Engineering a nanobody against an AlpA family regulator

The target is an AlpA family phage regulatory protein from Burkholderiaceae, possibly a single domain of it. Its binding site spans helices and loops, where hydrophobic side chains lie alongside polar and charged ones.

Target sequence: MATKVAIAQPAGGASLPTPEALPADGFTRWSGLKAFVPFSRETLRKRELEGRFPRRVHLGSARCAAWPNREIHRWLSDPAGYRAPEAA

Starting nanobody: QVQLVETGGGLVQTGGSLRLSCKASGRISGIINMGWFRQAPGKERDFVAKIIVVLGSITYADSVKGRFTISRDNASNMVYLLMNNLKPEDTAVYYCAANVFVTDDDGEVDVSEYWGQGTQVTVSS

Predicted structure:
């Protein structure tokens, strides 16, 4: 696997406010996503395909799927109105 | 099967204060966010304030920043809106809203949005 998600972190010692469990930028893998979203994998995939949940991206290889944190924040703010950006 | 009930609305003079409460009850597997919206007569419903519960983050509409405070009781499914320095422009029906996880009879989790019936806030001179 070539590259893992780099999540911006506060400088050591400095006490910057952060979201309690989800940084504003970067990516979250399935294991972390399950903490916020109790969907089955099947339900999550269905919602992704419908544009009703953030779409996963692959980081370096097909095995390194992750979800963009900015999109997770958008979804958490308005799950009913959320629409994924058009796929590239 | 989920119900939101607002209380605390009423008539208040300009510069006064009110505290709205909203209780979510019923079969809830988890709360994604809870917040307040308002609708003045003849106008579209406007966002007021929201807590994204899983993140602990709070967002306010620009028009209420510094005057309104949203808070939540972690021990219950209650959300509050403390409204200070009220103005006639704040007159509206205030609605509580929540996005929640619900579990169906088959054990599958889904997301649903619920709204209360609203509580009238009237700010007079």
């Amino acid at each position: 696997m070539a590259t893992k998600v780099a999540i911006a972190q506060p400088a050591g010692g400095a006490s910057l406010p952060t979201p309690e469990a989800l940084p504003a930028d970067g990516f979250t893998r399935w294991s972390g996503l399950k903490a916020f979203v109790p969907f089955s994998r099947e339900t999550l995939r269905k919602r992704e395909l419908e544009g009703r949940f953030p779409r996963r991206v692959h980081l370096g290889s097909a095995r390194c799927a992750a979800w963009p944190n900015r999109e997770i924040h958008r979804w958490l703010s308005d799950p009913a109105g959320y629409r994924a950006p058009e796929a590239a | 099967q989920v119900q939101l009930v607002e209380t605390g609305g009423g008539l208040v003079q300009t510069g006064g204060s009110l505290r709205l409460s909203c209780k979510a009850s019923g079969r809830i597997s988890g709360i994604i966010n809870m917040g307040w919206f308002r609708q003045a007569p003849g106008k579209e419903r406007d966002f007021v304030a929201k807590i994204i519960v899983v993140l602990g983050s709070i967002t306010y509409a620009d028009s209420v920043k510094g005057r309104f405070t949203i808070s939540r009781d972690n021990a219950s499914n209650m959300v509050y809106l403390l409204m200070n320095n009220l103005k006639p422009e704040d007159t509206a029906v205030y609605y509580c809203a929540a996005n929640v996880f619900v579990t169906d009879d088959d054990g599958e989790v889904d997301v649903s949005e619920y709204w209360g019936q609203g509580t009238q806030v009237t700010v007079s001179s």

Residues are numbered sequentially along each chain, not by an antibody scheme. Every structure and effect described here comes from computation rather than measurement.

In the starting model, the binder's CDR1 and CDR2 loops gather mainly around target residues W75 to P79. CDR3 shares that surface and also reaches the target's stretch from V37 to R47. Each mutant is built on the best design so far and compared with it.

N33→S with V111→F leaves the binder's predicted hold on the target looser than in the starting design. N33 hydrogen-bonds to the target backbone at L76 and S77, whereas the shorter serine finds no lasting partner. F111 keeps valine's contacts with target F39, W75 and P79 and adds R47, but the binder shifts. Either the lost bonds or the added bulk could be responsible.

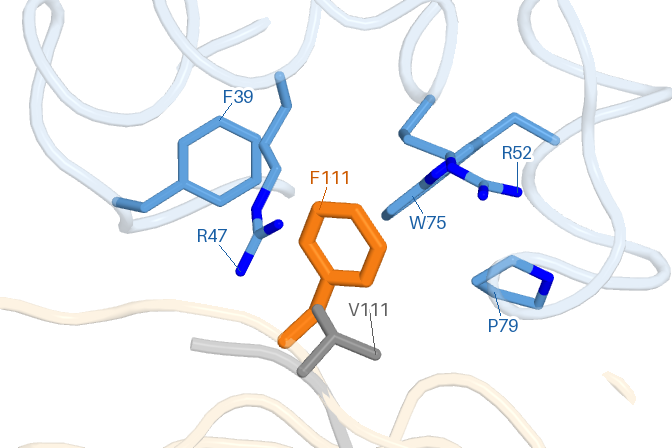
V111→F is shown near target F39, R47, W75 and P79, with the old side chain gray, the new one orange and target residues blue. These views use one predicted model apiece and draw its polar contacts as dashes; only those that persist from model to model count as bonds in the text.

Consider I32→K, D110→P and E113→R. They hurt predicted binding badly, and the binder can no longer be placed reliably. I32 had rested against target W75, L76 and P79, D110 had formed a salt bridge with target R47, and E113 had lain near target D78. Putting a charge on a hydrophobic patch while removing a salt bridge is plausibly costly.

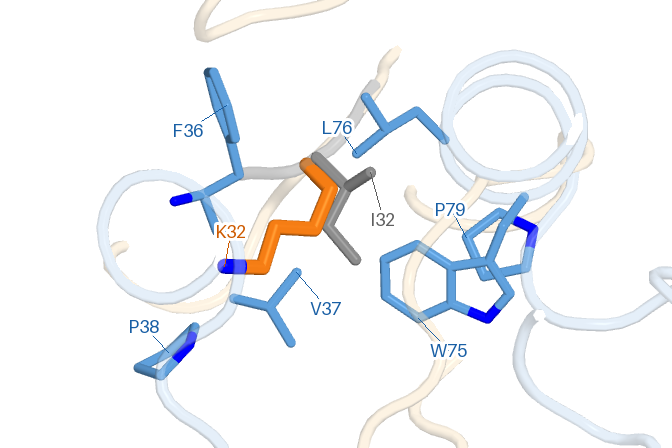
I32→K is overlaid on the earlier pose beside target W75, L76 and P79.

With N33→T and E113→K, predicted affinity falls. K113 turns a like-charge approach to target D78 into a salt bridge, and binder K50 and N99 gain hydrogen bonds. However, T33 only grazes the target where asparagine bonded to its backbone, and binder I32 loses target W75. These losses appear to outweigh the gains.

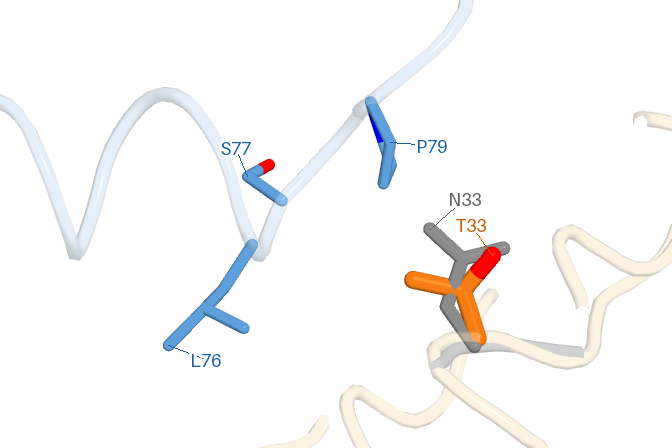
N33→T is shown in the mutant's pose beside target L76, S77 and P79.

G56→R with E113→S tightens the predicted hold, and both mutations are carried forward. Position 56 in CDR2 makes no persistent contact before or after. S113 only brushes target A80, which glutamate lay against, but it removes a negative charge near target D78. The binder shifts, and its K50 gains another hydrogen bond to target S77. Relief of repulsion is a reasonable explanation, although neither mutation is tested alone.

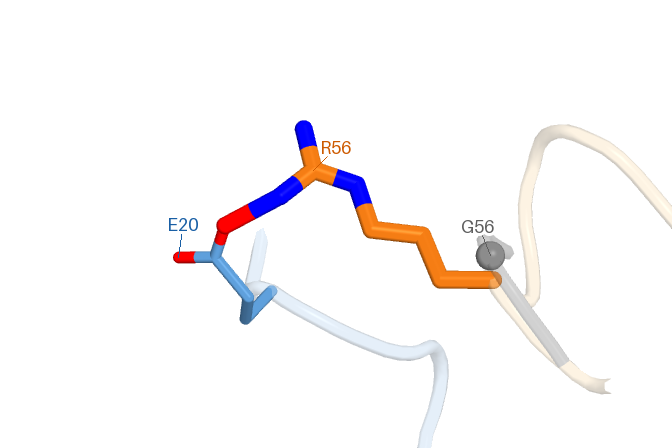
G56→R is shown with target E20.

Take I32→R and D110→E. They greatly weaken predicted binding, leaving no dependable model of the complex. Glutamate retains the charge that paired with target R47 but lengthens its reach, while arginine brings a charge to the nonpolar surface that isoleucine covered. Either could disturb the fit.

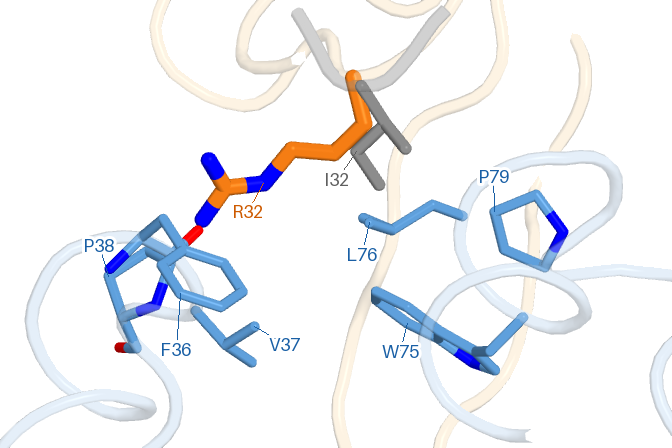
I32→R is overlaid on the earlier pose beside target W75, L76 and P79.

With K50→Y, F101→W and E108→Y, predicted affinity drops sharply, and the binding position becomes uncertain. K50 and E108 had hydrogen-bonded to target S77 and T43 respectively, and F101 had nestled among target V37, P38, F39 and W75. Three bulky replacements may be more than these sites can accommodate.

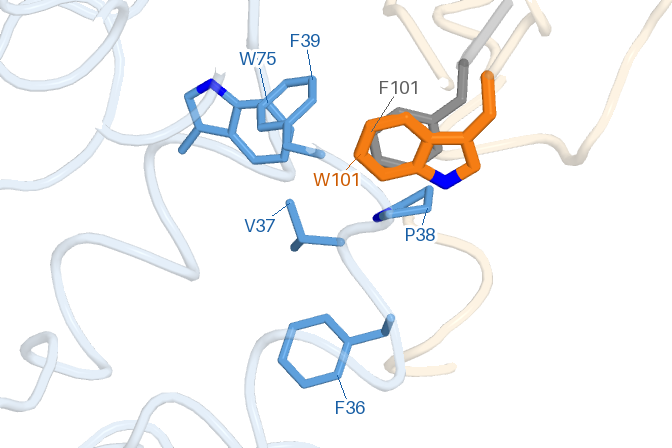
F101→W is overlaid on the earlier pose among target V37, P38, F39 and W75.

I32→M, N33→S and K50→E leave the predicted hold far looser, with no trustworthy arrangement of the two chains. Methionine remains hydrophobic but changes shape. The other mutations replace both side chains that donated hydrogen bonds to the target backbone around S77, a role that charged glutamate cannot fill.

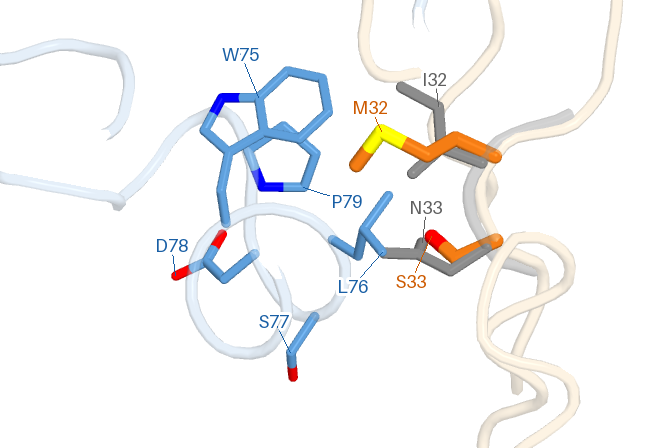
I32→M and N33→S are overlaid on the earlier pose along target W75 to P79.

Now consider F101→L and V109→Y. They hurt predicted binding severely. Of the target residues that phenylalanine touched, leucine retains only P38. Y109 gives up target P38, keeps F39 and makes a backbone hydrogen bond with R47 as the binder shifts. That bond seems a poor exchange for the broad packing of F101.

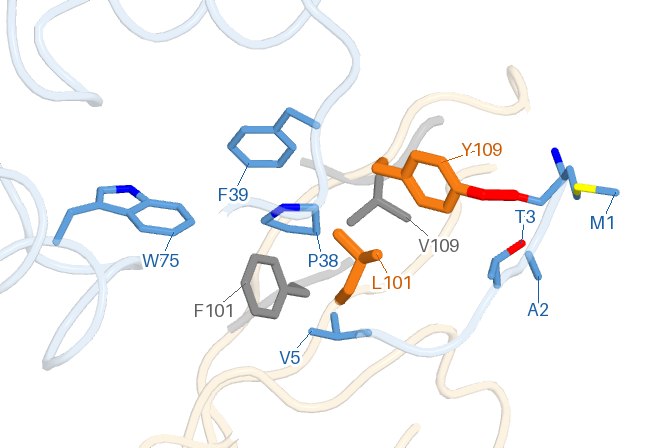
F101→L and V109→Y are shown near target P38, F39 and W75.

With S29→V, G30→S and I52→V, predicted affinity rises, and all three join the best design so far. In CDR1, V29 makes a glancing new contact with target P38, while position 30 still has no stable partner. V52 lies against target L76 and S77 as isoleucine did, and binder K50 loses its extra bond to S77. These small differences do not explain the gain.

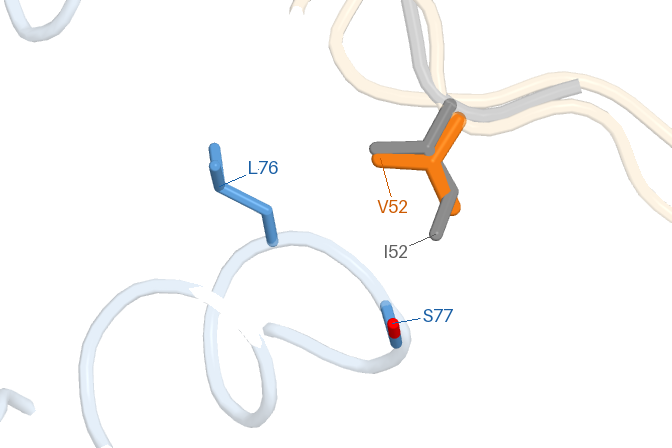
I52→V is shown beside target L76 and S77.

N33→Y, N99→R and D110→N loosen the predicted hold greatly, and no reliable pose emerges. Large side chains replace N33, which bonded to the target backbone, and N99, which lay against target P79, so crowding is possible. Neutral N110 also cannot form the salt bridge with target R47.

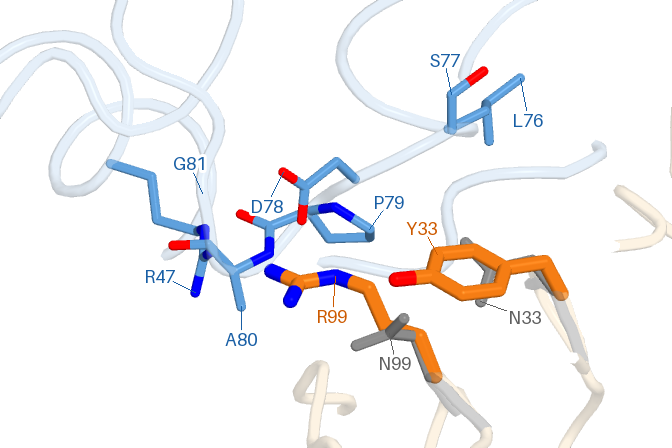
N33→Y and N99→R are overlaid on the earlier pose near target R47 and L76 to G81.

Turn to T103→I, D104→N and S112→E. They leave predicted binding about the same and are not kept. None of these CDR3 positions engages the target steadily before or after, which probably explains their tolerance.

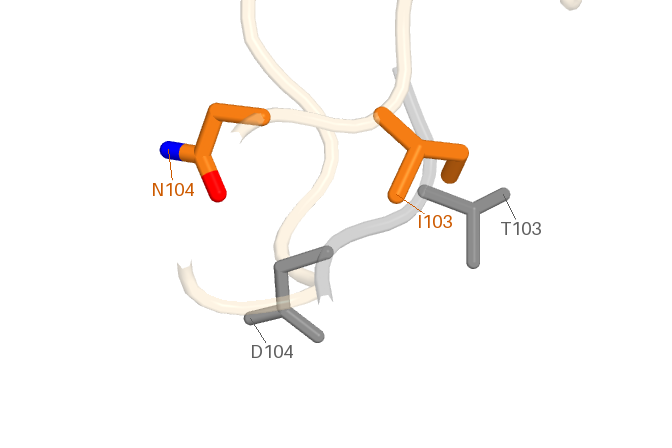
T103→I and D104→N are shown, with no target residue near enough to draw.

With D104→N and D106→Y, predicted affinity stays roughly where it was, and the mutant is set aside. Neither position has a lasting contact in either form, so these negative charges seem to matter little to the target.

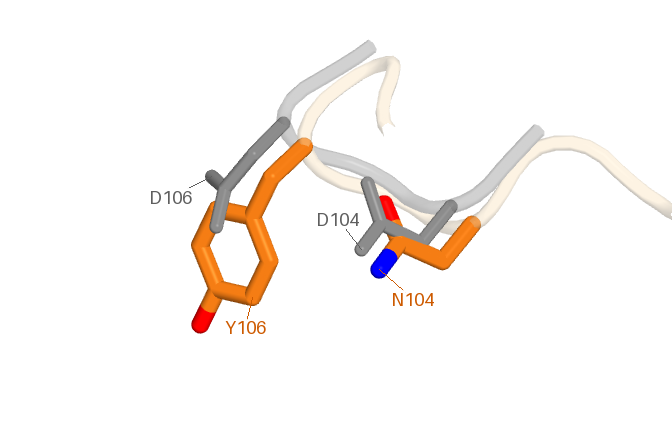
D104→N and D106→Y are shown, with no target residue within drawing range.

L55→E with V109→I leaves the predicted hold looser. E55 stays against target H73 and L76 and hydrogen-bonds to H73, but loses leucine's contact with target L22. I109 adds target F39 to P38. At target S77, binder K50 regains a bond while V52 loses contact. A carboxylate may be a poor match for the target's two leucines, even with a hydrogen bond to compensate.

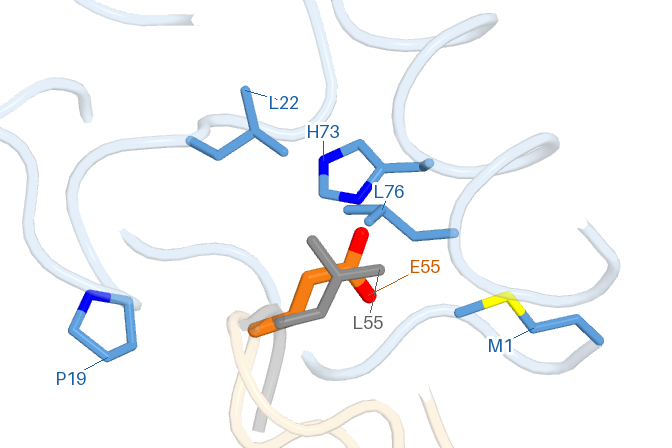
L55→E is shown near target L22, H73 and L76.

Next come I32→P and V109→L. They hurt predicted binding badly. L109 adds target F39, but P32 loses target W75 and L76, keeping only P79. The binder shifts, gaining contacts at target P79 and A80 while losing others at V37 and F39, along with the bond from its N33 to target L76. Proline's compact ring and constrained backbone may unseat CDR1.

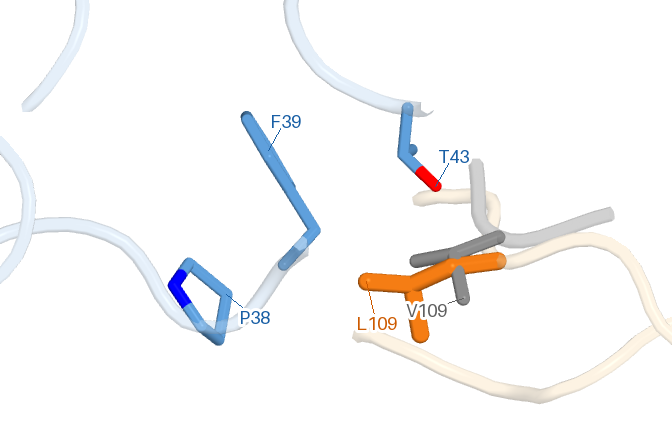
V109→L is shown in the mutant's pose near target P38, F39 and T43.

With V29→T and I32→Y, predicted affinity falls steeply, and the binder's placement is unresolved. V29 had only skimmed target P38, so suspicion falls mainly on tyrosine, which may be too large for isoleucine's place against target W75, L76 and P79.

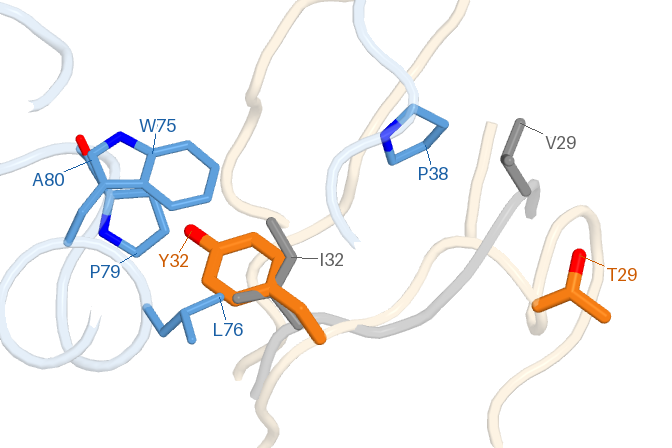
I32→Y and V29→T are overlaid on the earlier pose near target P38, W75, L76 and P79.

F101→D with V109→Q makes the predicted hold much looser and yields no credible binding geometry. Both original side chains were hydrophobic and met at target P38. Polar replacements would have to shed water to cover this surface, probably with little in return.

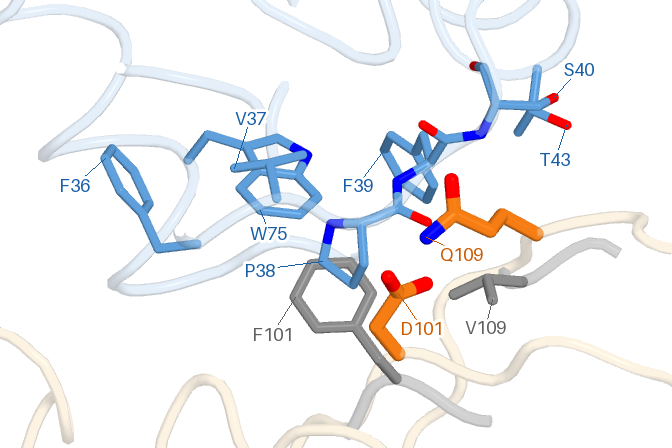
F101→D and V109→Q are overlaid on the earlier pose near target V37, P38, F39 and W75.

Consider L55→Y and F101→Y. They weaken predicted binding greatly, although most contacts survive. Y55 still touches target L22, H73 and L76. Y101 loses target V37 but bonds to the backbone of target F36, and binder K50 regains its extra bond to target S77. The contacts do not account for so large a loss.

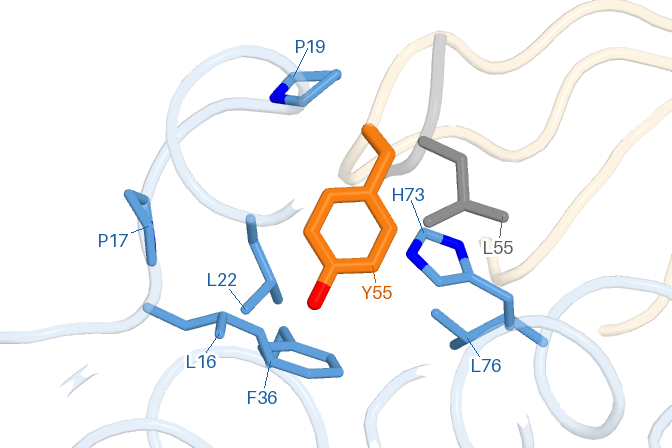
L55→Y is shown near target L22, F36, H73 and L76.

With K50→Q and F101→A, predicted affinity falls sharply, and the complex cannot be modelled with confidence. Alanine removes the ring that spanned target V37, P38, F39 and W75, and glutamine may not reach the backbone of target S77 as lysine did.

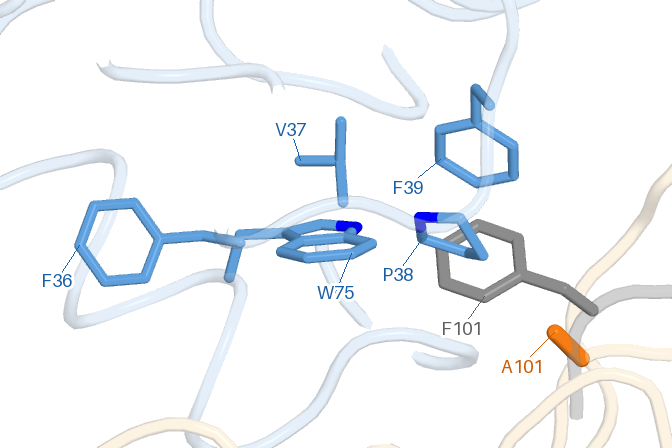
F101→A is overlaid near target V37, P38, F39 and W75.

The best design overall carries S29→V, G30→S, I52→V, G56→R and E113→S. Its interface is modelled with confidence, and it is predicted to bind better than the starting nanobody.

Final sequence: QVQLVETGGGLVQTGGSLRLSCKASGRIVSIINMGWFRQAPGKERDFVAKIVVVLRSITYADSVKGRFTISRDNASNMVYLLMNNLKPEDTAVYYCAANVFVTDDDGEVDVSSYWGQGTQVTVSS

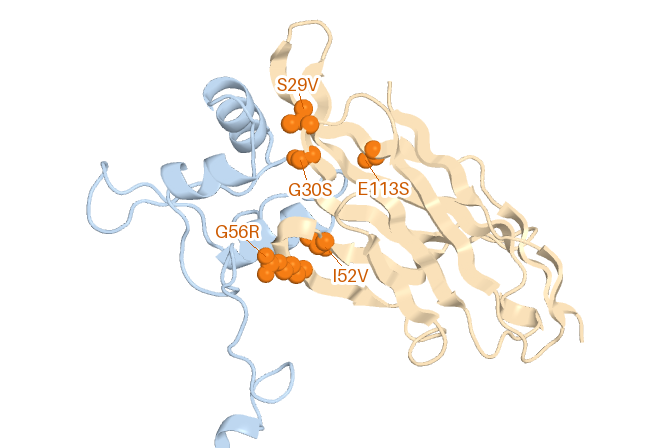
The whole complex is shown with the target pale blue, the binder pale orange and side chains that differ from the start as orange spheres.

For this target, the predictions favor closely fitted hydrophobic side chains supported by a few polar contacts. The binder's branched I32 covers target W75, L76 and P79, and its aromatic F101 spans target V37, P38, F39 and W75, with the binder's small V109 and V111 nearby. Aliphatic V52, V54 and L55 in CDR2 surround target L76. Binder N33 and K50 donate hydrogen bonds to the target backbone, E108 bonds to target S40, and D110 pairs with target R47. Near target D78, the favored design has a small neutral residue at binder position 113.

The predictions argue against replacing binder I32, N33, K50, L55, F101, V109 or D110, since every mutant that alters one fares worse, although mutations always come in combination and individual blame remains an inference. Above all, they discourage adding charge or bulk to the hydrophobic contacts, or trimming those contacts away, even when a new hydrogen bond appears in exchange.